# A minibinder against a class IV adenylate cyclase

The target is a class IV adenylate cyclase from the TACK group.

Target sequence: MIEVELKYRVYNYRGILNRLKDIGAEYVGKEYEVDYYLQHPCRDFKLSDEALRIRVSDSGYFITYKGPRISDRAKTRYEIESKVNDYNLFLELFNRLGFEIYAVIRKTRRIYRYGEIKISLDYVEGLGDFIEVELHARDESHAREVEDTLREFITRLDIDPDKKILKSYLELYLEKHHLR

Starting binder: MSDEAEKEFENLREQKAILSPDKDYFLFELMRARRNGNSKFSEEELEEIIRQYSEVLRSLDEQIDELEKKFYA

Co-folded model of the target and the binder:
Amino acid sequence: MIEVELKYRVYNYRGILNRLKDIGAEYVGKEYEVDYYLQHPCRDFKLSDEALRIRVSDSGYFITYKGPRISDRAKTRYEIESKVNDYNLFLELFNRLGFEIYAVIRKTRRIYRYGEIKISLDYVEGLGDFIEVELHARDESHAREVEDTLREFITRLDIDPDKKILKSYLELYLEKHHLR
Amino acid sequence: MSDEAEKEFENLREQKAILSPDKDYFLFELMRARRNGNSKFSEEELEEIIRQYSEVLRSLDEQIDELEKKFYA
Repeated sequence: MIEVELKYRVYNYRGILNRLKDIGAEYVGKEYEVDYYLQHPCRDFKLSDEALRIRVSDSGYFITYKGPRISDRAKTRYEIESKVNDYNLFLELFNRLGFEIYAVIRKTRRIYRYGEIKISLDYVEGLGDFIEVELHARDESHAREVEDTLREFITRLDIDPDKKILKSYLELYLEKHHLR
Repeated sequence: MSDEAEKEFENLREQKAILSPDKDYFLFELMRARRNGNSKFSEEELEEIIRQYSEVLRSLDEQIDELEKKFYA
């Protein structure tokens, strides 16, 4: 079970809403997420390719550690994630341990569905509007076919499928806001 | 659903995106004050400032949500 995902910038928010309505995509719901990214006091996570995140969302609070990528091709990382009841307690805990917040990513995600395709229309504060399309594949050979399906779907939204964005929102944030 | 409503929607989102970093700054100051006491502000002052920003941001969220419902009606 592999998730295939493509991301694109959206320059006309109302236009995308109209296109989604025209093709018959079903509105599923809305999520607001705030991600606090924490830097280790003695280890530069950017250099070690690690991440520690506290997510505050409508569905709950989550702490996630992501280890270095095992392979660029597989984009596989060791991950530890837990839902917690009180994210402020953990902000205090990590602060006491010397961690510092180095990025805050705020997004509003509107979720649509078209058949098995999950569509996320994202507004990321300070970065703008984006759309993500996602479909499951059984294995790696099926994933290539699924990507073609998603690219065809993207053209139905009047988006050039070749203009996909490979950078994460965190990477886009760091480029815009310069590390101090 | 007018061009005016779309413009107001975009203006509200922009106002929020301008204010959110200011709240973050005071949150970082509060964390620094709690860790080692090195801040121009007391913890009580910082907590109040953060609370005031949070109220404004919540009001903006509510207004944005109301306008967006009109896009889908």

All structures here are computed rather than measured, as is every verdict on whether a mutation strengthens, weakens or preserves binding.

## Charged and hydrophobic contacts on the two helices

In the E68R mutant, the binder's predicted hold on the target is much weaker than that of the starting design, the current lead. E68, on binder helix 2, forms a salt bridge with target R110 and a hydrogen bond with target Y13. Arginine still rests against Y13 and finds a new partner in target D129, but loses both original bonds. A positive charge probably sits poorly so near the target's R110 and K30.

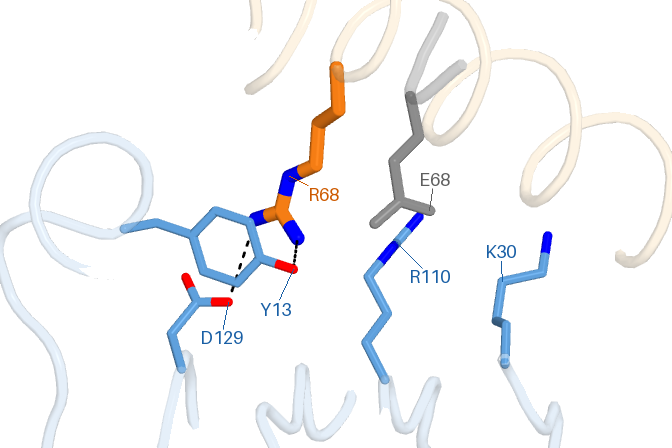
E68R near target Y13, K30, R110 and D129, with the old side chain in gray, the new one in orange and target residues in blue. The close-ups each come from a single predicted structure, whose polar contacts are dashed; only those that persist from model to model count as bonds in the text.

With L27M and M31F, both on helix 1, the predicted affinity falls sharply. L27 lies against target Y36, which methionine only grazes. M31 packs against target N95 and I101 and makes a backbone hydrogen bond with N95; phenylalanine keeps the N95 packing but trades the rest for target L91 and E92. Either change could be loosening the hydrophobic fit.

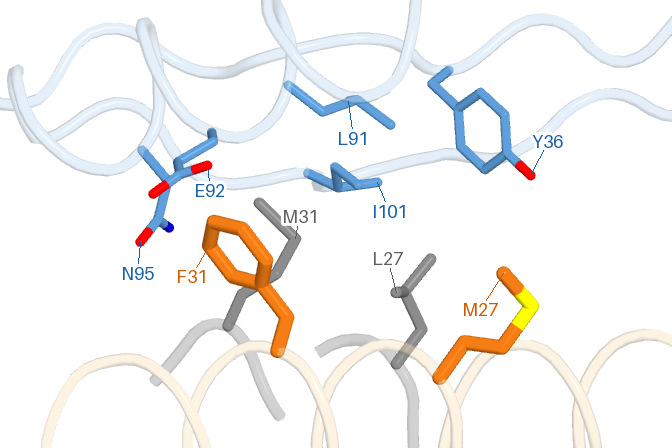
L27M and M31F with target Y36, L91, E92, N95 and I101.

For modelled binding, R13E together with E68Q is very harmful. Binder R13, on helix 1, packs against target Y123, shares a backbone hydrogen bond with it and pairs with target D129. The mutant reverses that charge and neutralizes the one facing target R110. No reliable complex emerges, and the pair alone cannot show which change matters.

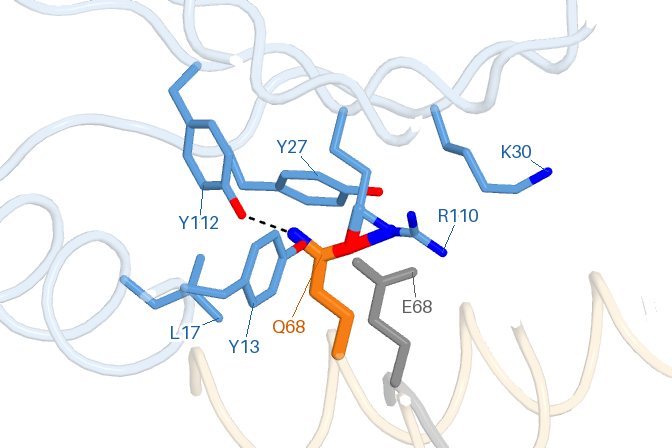
E68Q among target Y13, K30, R110 and their neighbors.

The interface of R13E alone is also predicted to be far worse than that of the current lead, again with no dependable placement of the binder. Glutamate would probably repel target D129, and it offers less surface to the ring of target Y123. This mutation could account for the preceding result, leaving the effect of E68Q unknown.

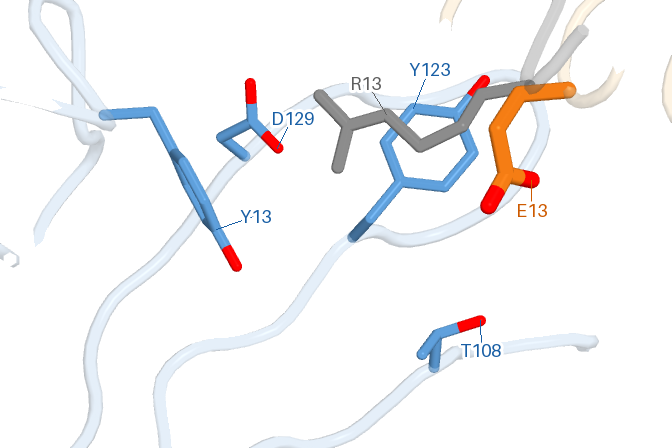
R13E with target Y13, T108, Y123 and D129.

## The face of helix 1

Predicted affinity after A17L and S20E is greatly reduced. Binder A17 only skims the target's Y123, E125 and G126, whereas leucine presses against E125. At position 20, glutamate gains a salt bridge with target R106 but replaces serine's hydrogen bond to E125 with a close approach of like charges. Repulsion, crowding or both may outweigh the new bridge.

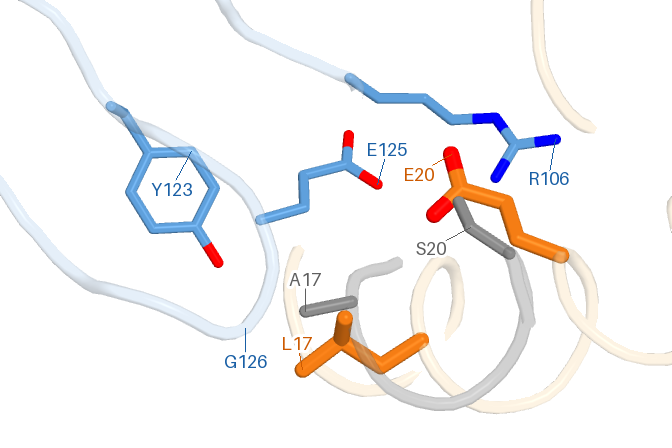
A17L and S20E with target R106, Y123, E125 and G126.

Calculations indicate that K16I strongly disfavors complex formation. Binder K16 forms a salt bridge with target E125 and a hydrogen bond with target Y32. Isoleucine retains only the packing against E125, and gains elsewhere, including a bridge from binder D61 to target K30, do not compensate. The site appears to need lysine's charged tip as well as its hydrocarbon stem.

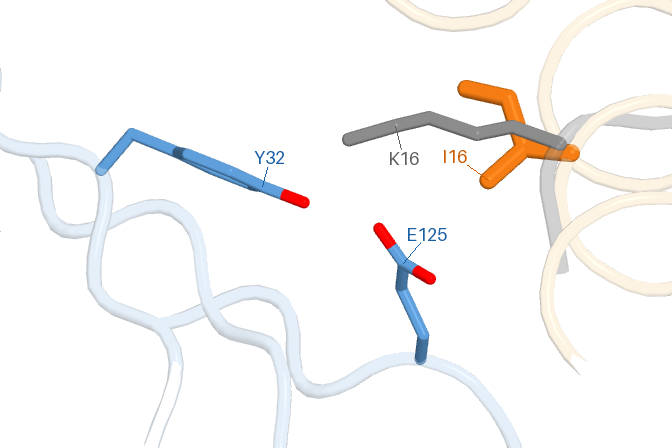
K16I with target Y32 and E125.

In the mutant combining K16N and D24F, the predicted grip on the target is much weaker. Asparagine lacks the reach and charge that K16 offers target E125. Binder D24 packs against target V104 and pairs with R106, and phenylalanine cannot supply that salt bridge. The mutant has no well-defined binding position, so the blame cannot be divided.

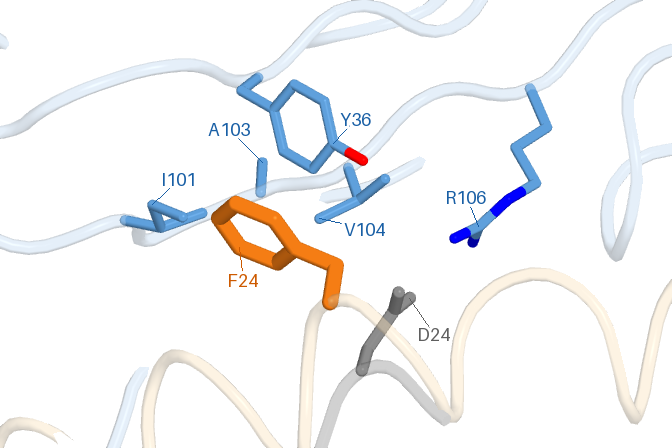
D24F, laid onto the earlier design's pose, with target Y36, I101, A103, V104 and R106.

With D24H and R35Q, computed affinity drops steeply. Histidine packs against target V34 and R106, but the salt bridge with R106 is gone. Binder R35 lies against target N95 and pairs with E100, while glutamine merely brushes target E92. Binder M31 also loses its backbone hydrogen bond with N95. Removing two ion pairs at once plausibly unseats this stretch of helix.

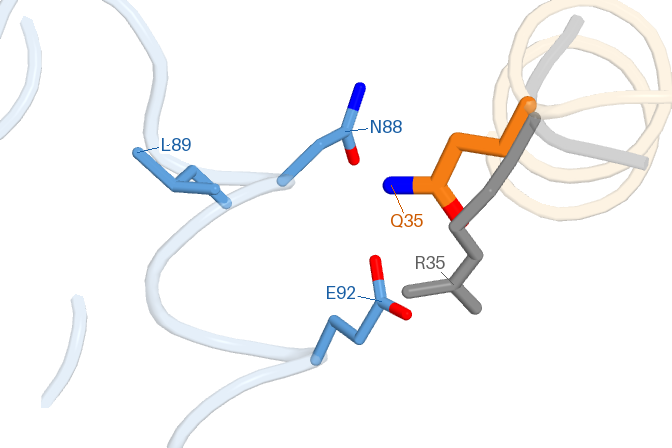
R35Q with target N88, L89 and E92, the old binder laid onto the new pose.

## Helix 2 and the adjoining helix 1 contacts

For predicted binding, R13L with D65S is severely detrimental. Leucine could in principle pack against target Y123 but cannot pair with D129, and serine gives up the salt bridge from binder D65 to target K30. No trustworthy complex is obtained, so either loss may be responsible.

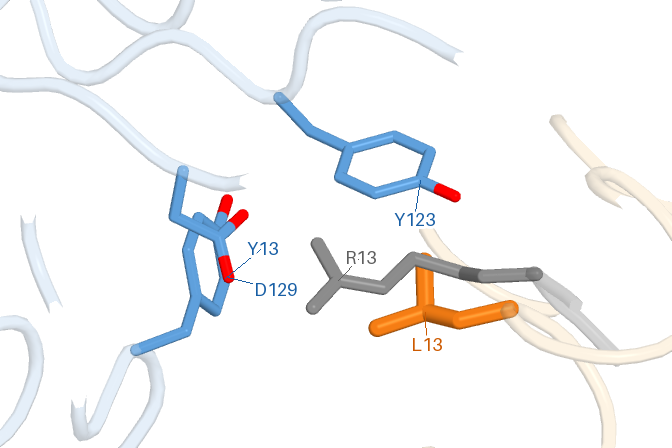
R13L with target Y13, Y123 and D129.

The modelled interface of E68D is better than that of the current lead. Aspartate gives up the hydrogen bond to target Y13 but forms salt bridges with both K30 and R110, suggesting that the shorter acid is better placed between these two basic residues. Binder Y72 gains packing against target Y13 and R110, and binder R35 against E100. Binder E6 and F9 lose their packing on target R14 and Y13, as they also do in E68R, so those contacts seem dispensable. E68D is carried forward in the new current lead.

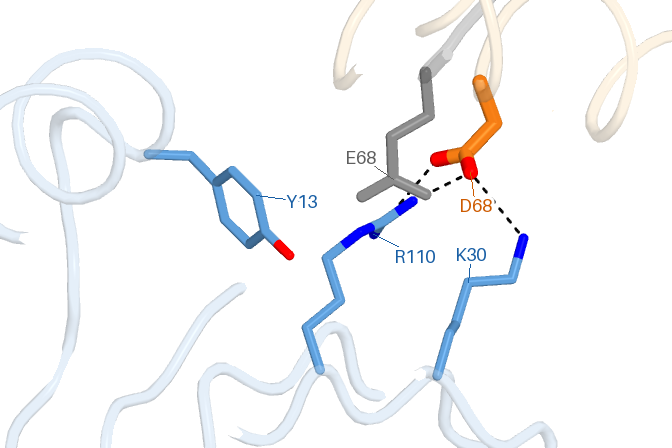
E68D with target Y13, K30 and R110.

Predicted affinity after S20H and K69E is essentially unchanged. Histidine preserves serine's hydrogen bond to target E125 and its packing on R106, and adds packing against E125, while binder K16 loses its hydrogen bond to target Y32. Position 69, on helix 2, makes no lasting target contact with either charge. Neither mutation is adopted from this mutant.

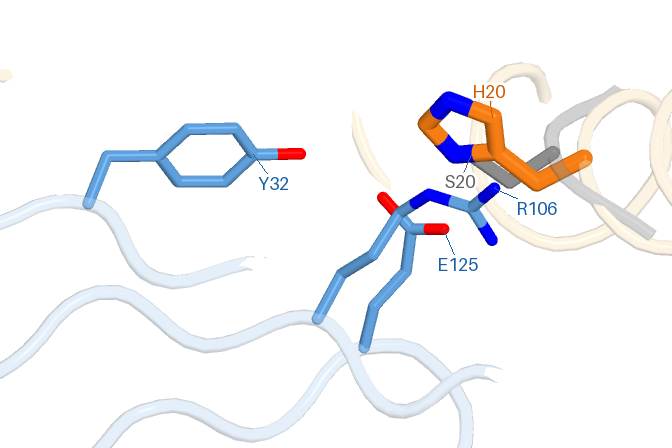
S20H with target Y32, R106 and E125.

Calculations indicate that S20H combined with D61K favors complex formation. Here histidine packs against and hydrogen-bonds to both target R106 and E125, its ring being able to donate and accept. On helix 2, D61 has no stable partner, whereas lysine lies against target Y32. Binder F28 and M31 add contacts with target Y102 and L91, although binder K23 now comes close to the like-charged R106. The contrast with the previous mutant suggests that D61K contributes, but neither mutation is tested alone. Both join E68D in the current lead.

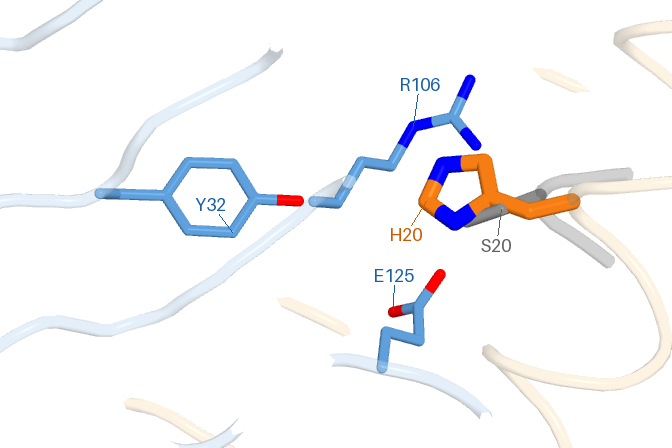
S20H, in the mutant that also carries D61K, with target Y32, R106 and E125.

## Along helix 1 and around the rim

In the mutant carrying R13G and D24T, the binder's predicted hold is far weaker, and its position on the target is unresolved. In the current lead, binder R13 packs against target Y123 without the earlier bridge to D129. Glycine removes that packing and tends to destabilize helices, while threonine cannot replace the ion pair between binder D24 and target R106. Both are plausible causes.

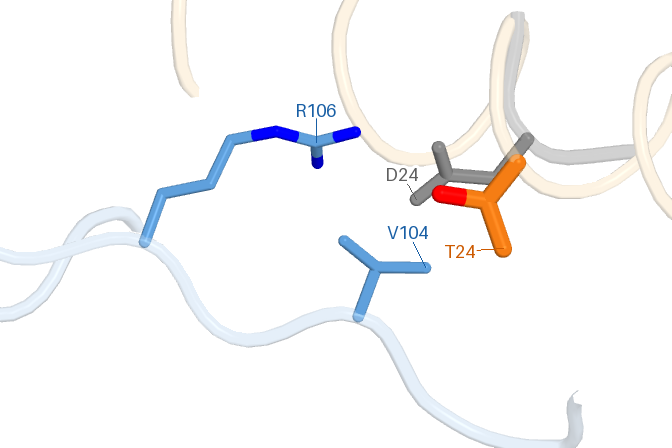
D24T, laid onto the earlier design's pose, with target V104 and R106.

With R34H, predicted affinity falls a long way, and no credible complex is found. Binder R34, on helix 1, makes only glancing contact with target N95 and R96, so its contacts do not explain the result.

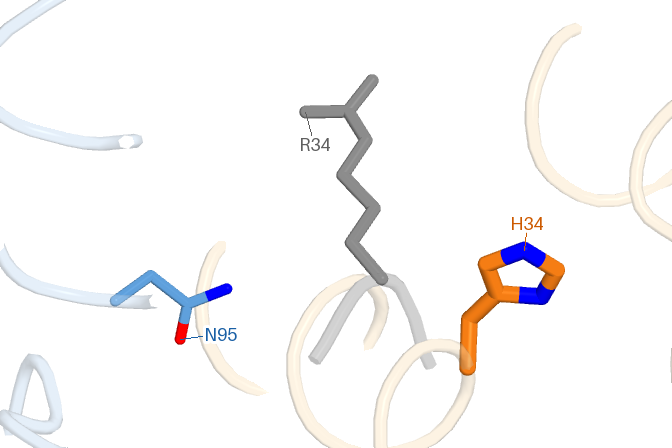
R34H, laid onto the earlier design's pose, with target N95.

For modelled binding, Y72A is of little consequence. Binder Y72, at the end of helix 2, lies against target Y13, R14, L17 and R110, and alanine keeps only a faint touch on R110. Binder E6 and F9 regain their packing on target R14 and Y13, which may offset the missing ring. The current lead keeps its tyrosine.

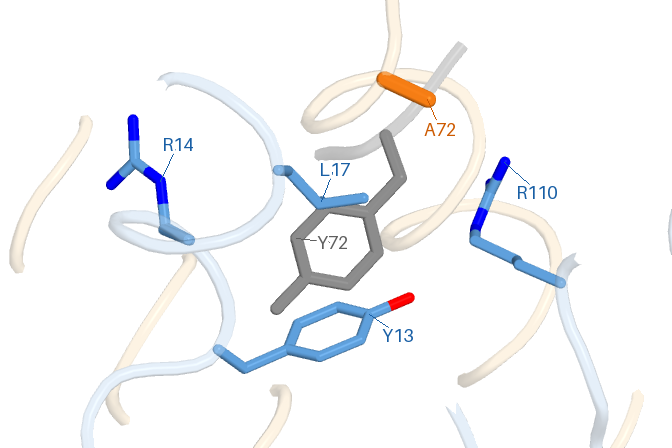
Y72A with target Y13, R14, L17 and R110.

The predicted interface of L27F is about equal to that of the current lead. Binder L27 now makes only marginal contact with target Y36 and I101, and phenylalanine packs against both. The site evidently has room for a ring, but the added contact brings no clear benefit and the mutation is not kept.

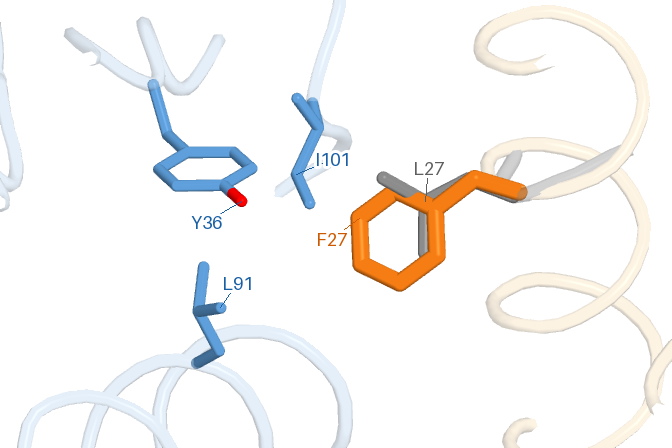
L27F with target Y36, L91 and I101.

Computed affinity after E44A stays about where it was. Neither glutamate nor alanine at this helix 2 position makes a persistent contact with the target, which fits the neutral result. The binder retains E44.

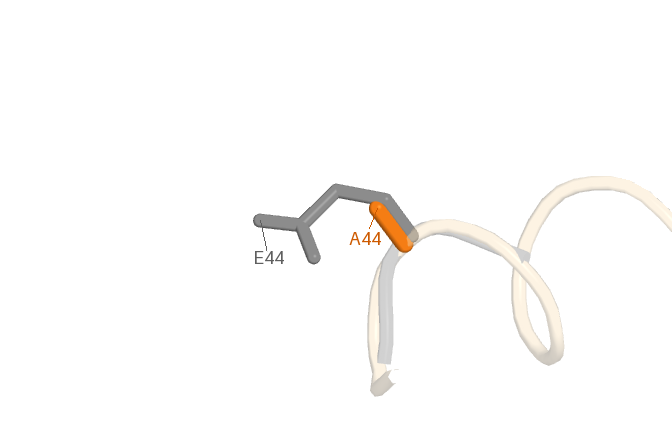
E44A, with no target residue close enough to be drawn.

## What the target wants from a binder

The best design overall carries S20H, D61K and E68D. Its modelled interface is well defined, and its predicted binding is far better than that of the starting design.

Final binder: MSDEAEKEFENLREQKAILHPDKDYFLFELMRARRNGNSKFSEEELEEIIRQYSEVLRSLKEQIDELDKKFYA

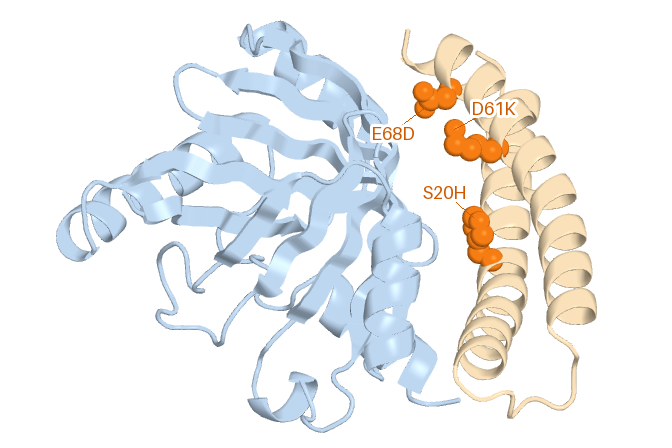
The final complex, with the target in pale blue, the binder in pale orange and the side chains that differ from the start as orange spheres.

The predictions favor a binder that answers the target's charges position by position. On helix 1, single mutations support arginine at 13, against target Y123, and lysine at 16, paired with target E125. On helix 2, they support a short acid at 68, between target K30 and R110. Evidence from paired mutations points to keeping binder D24 opposite target R106 and binder R35 opposite target E100, and favors a hydrogen-bonding histidine at 20 together with a lysine at 61 lying against target Y32.

Binder F28 and M31 supply hydrophobic packing around target I101, although F28 is never varied. Position 27 accepts leucine or phenylalanine, position 72 tolerates alanine, and position 44 needs no charge.

The predictions argue against an acid at binder position 13, a base at 68, a purely hydrophobic side chain at 16 and, for reasons the contacts leave open, histidine at 34. They also disfavor L27M with M31F, and A17L with S20E, which sets bulk and negative charge beside target E125.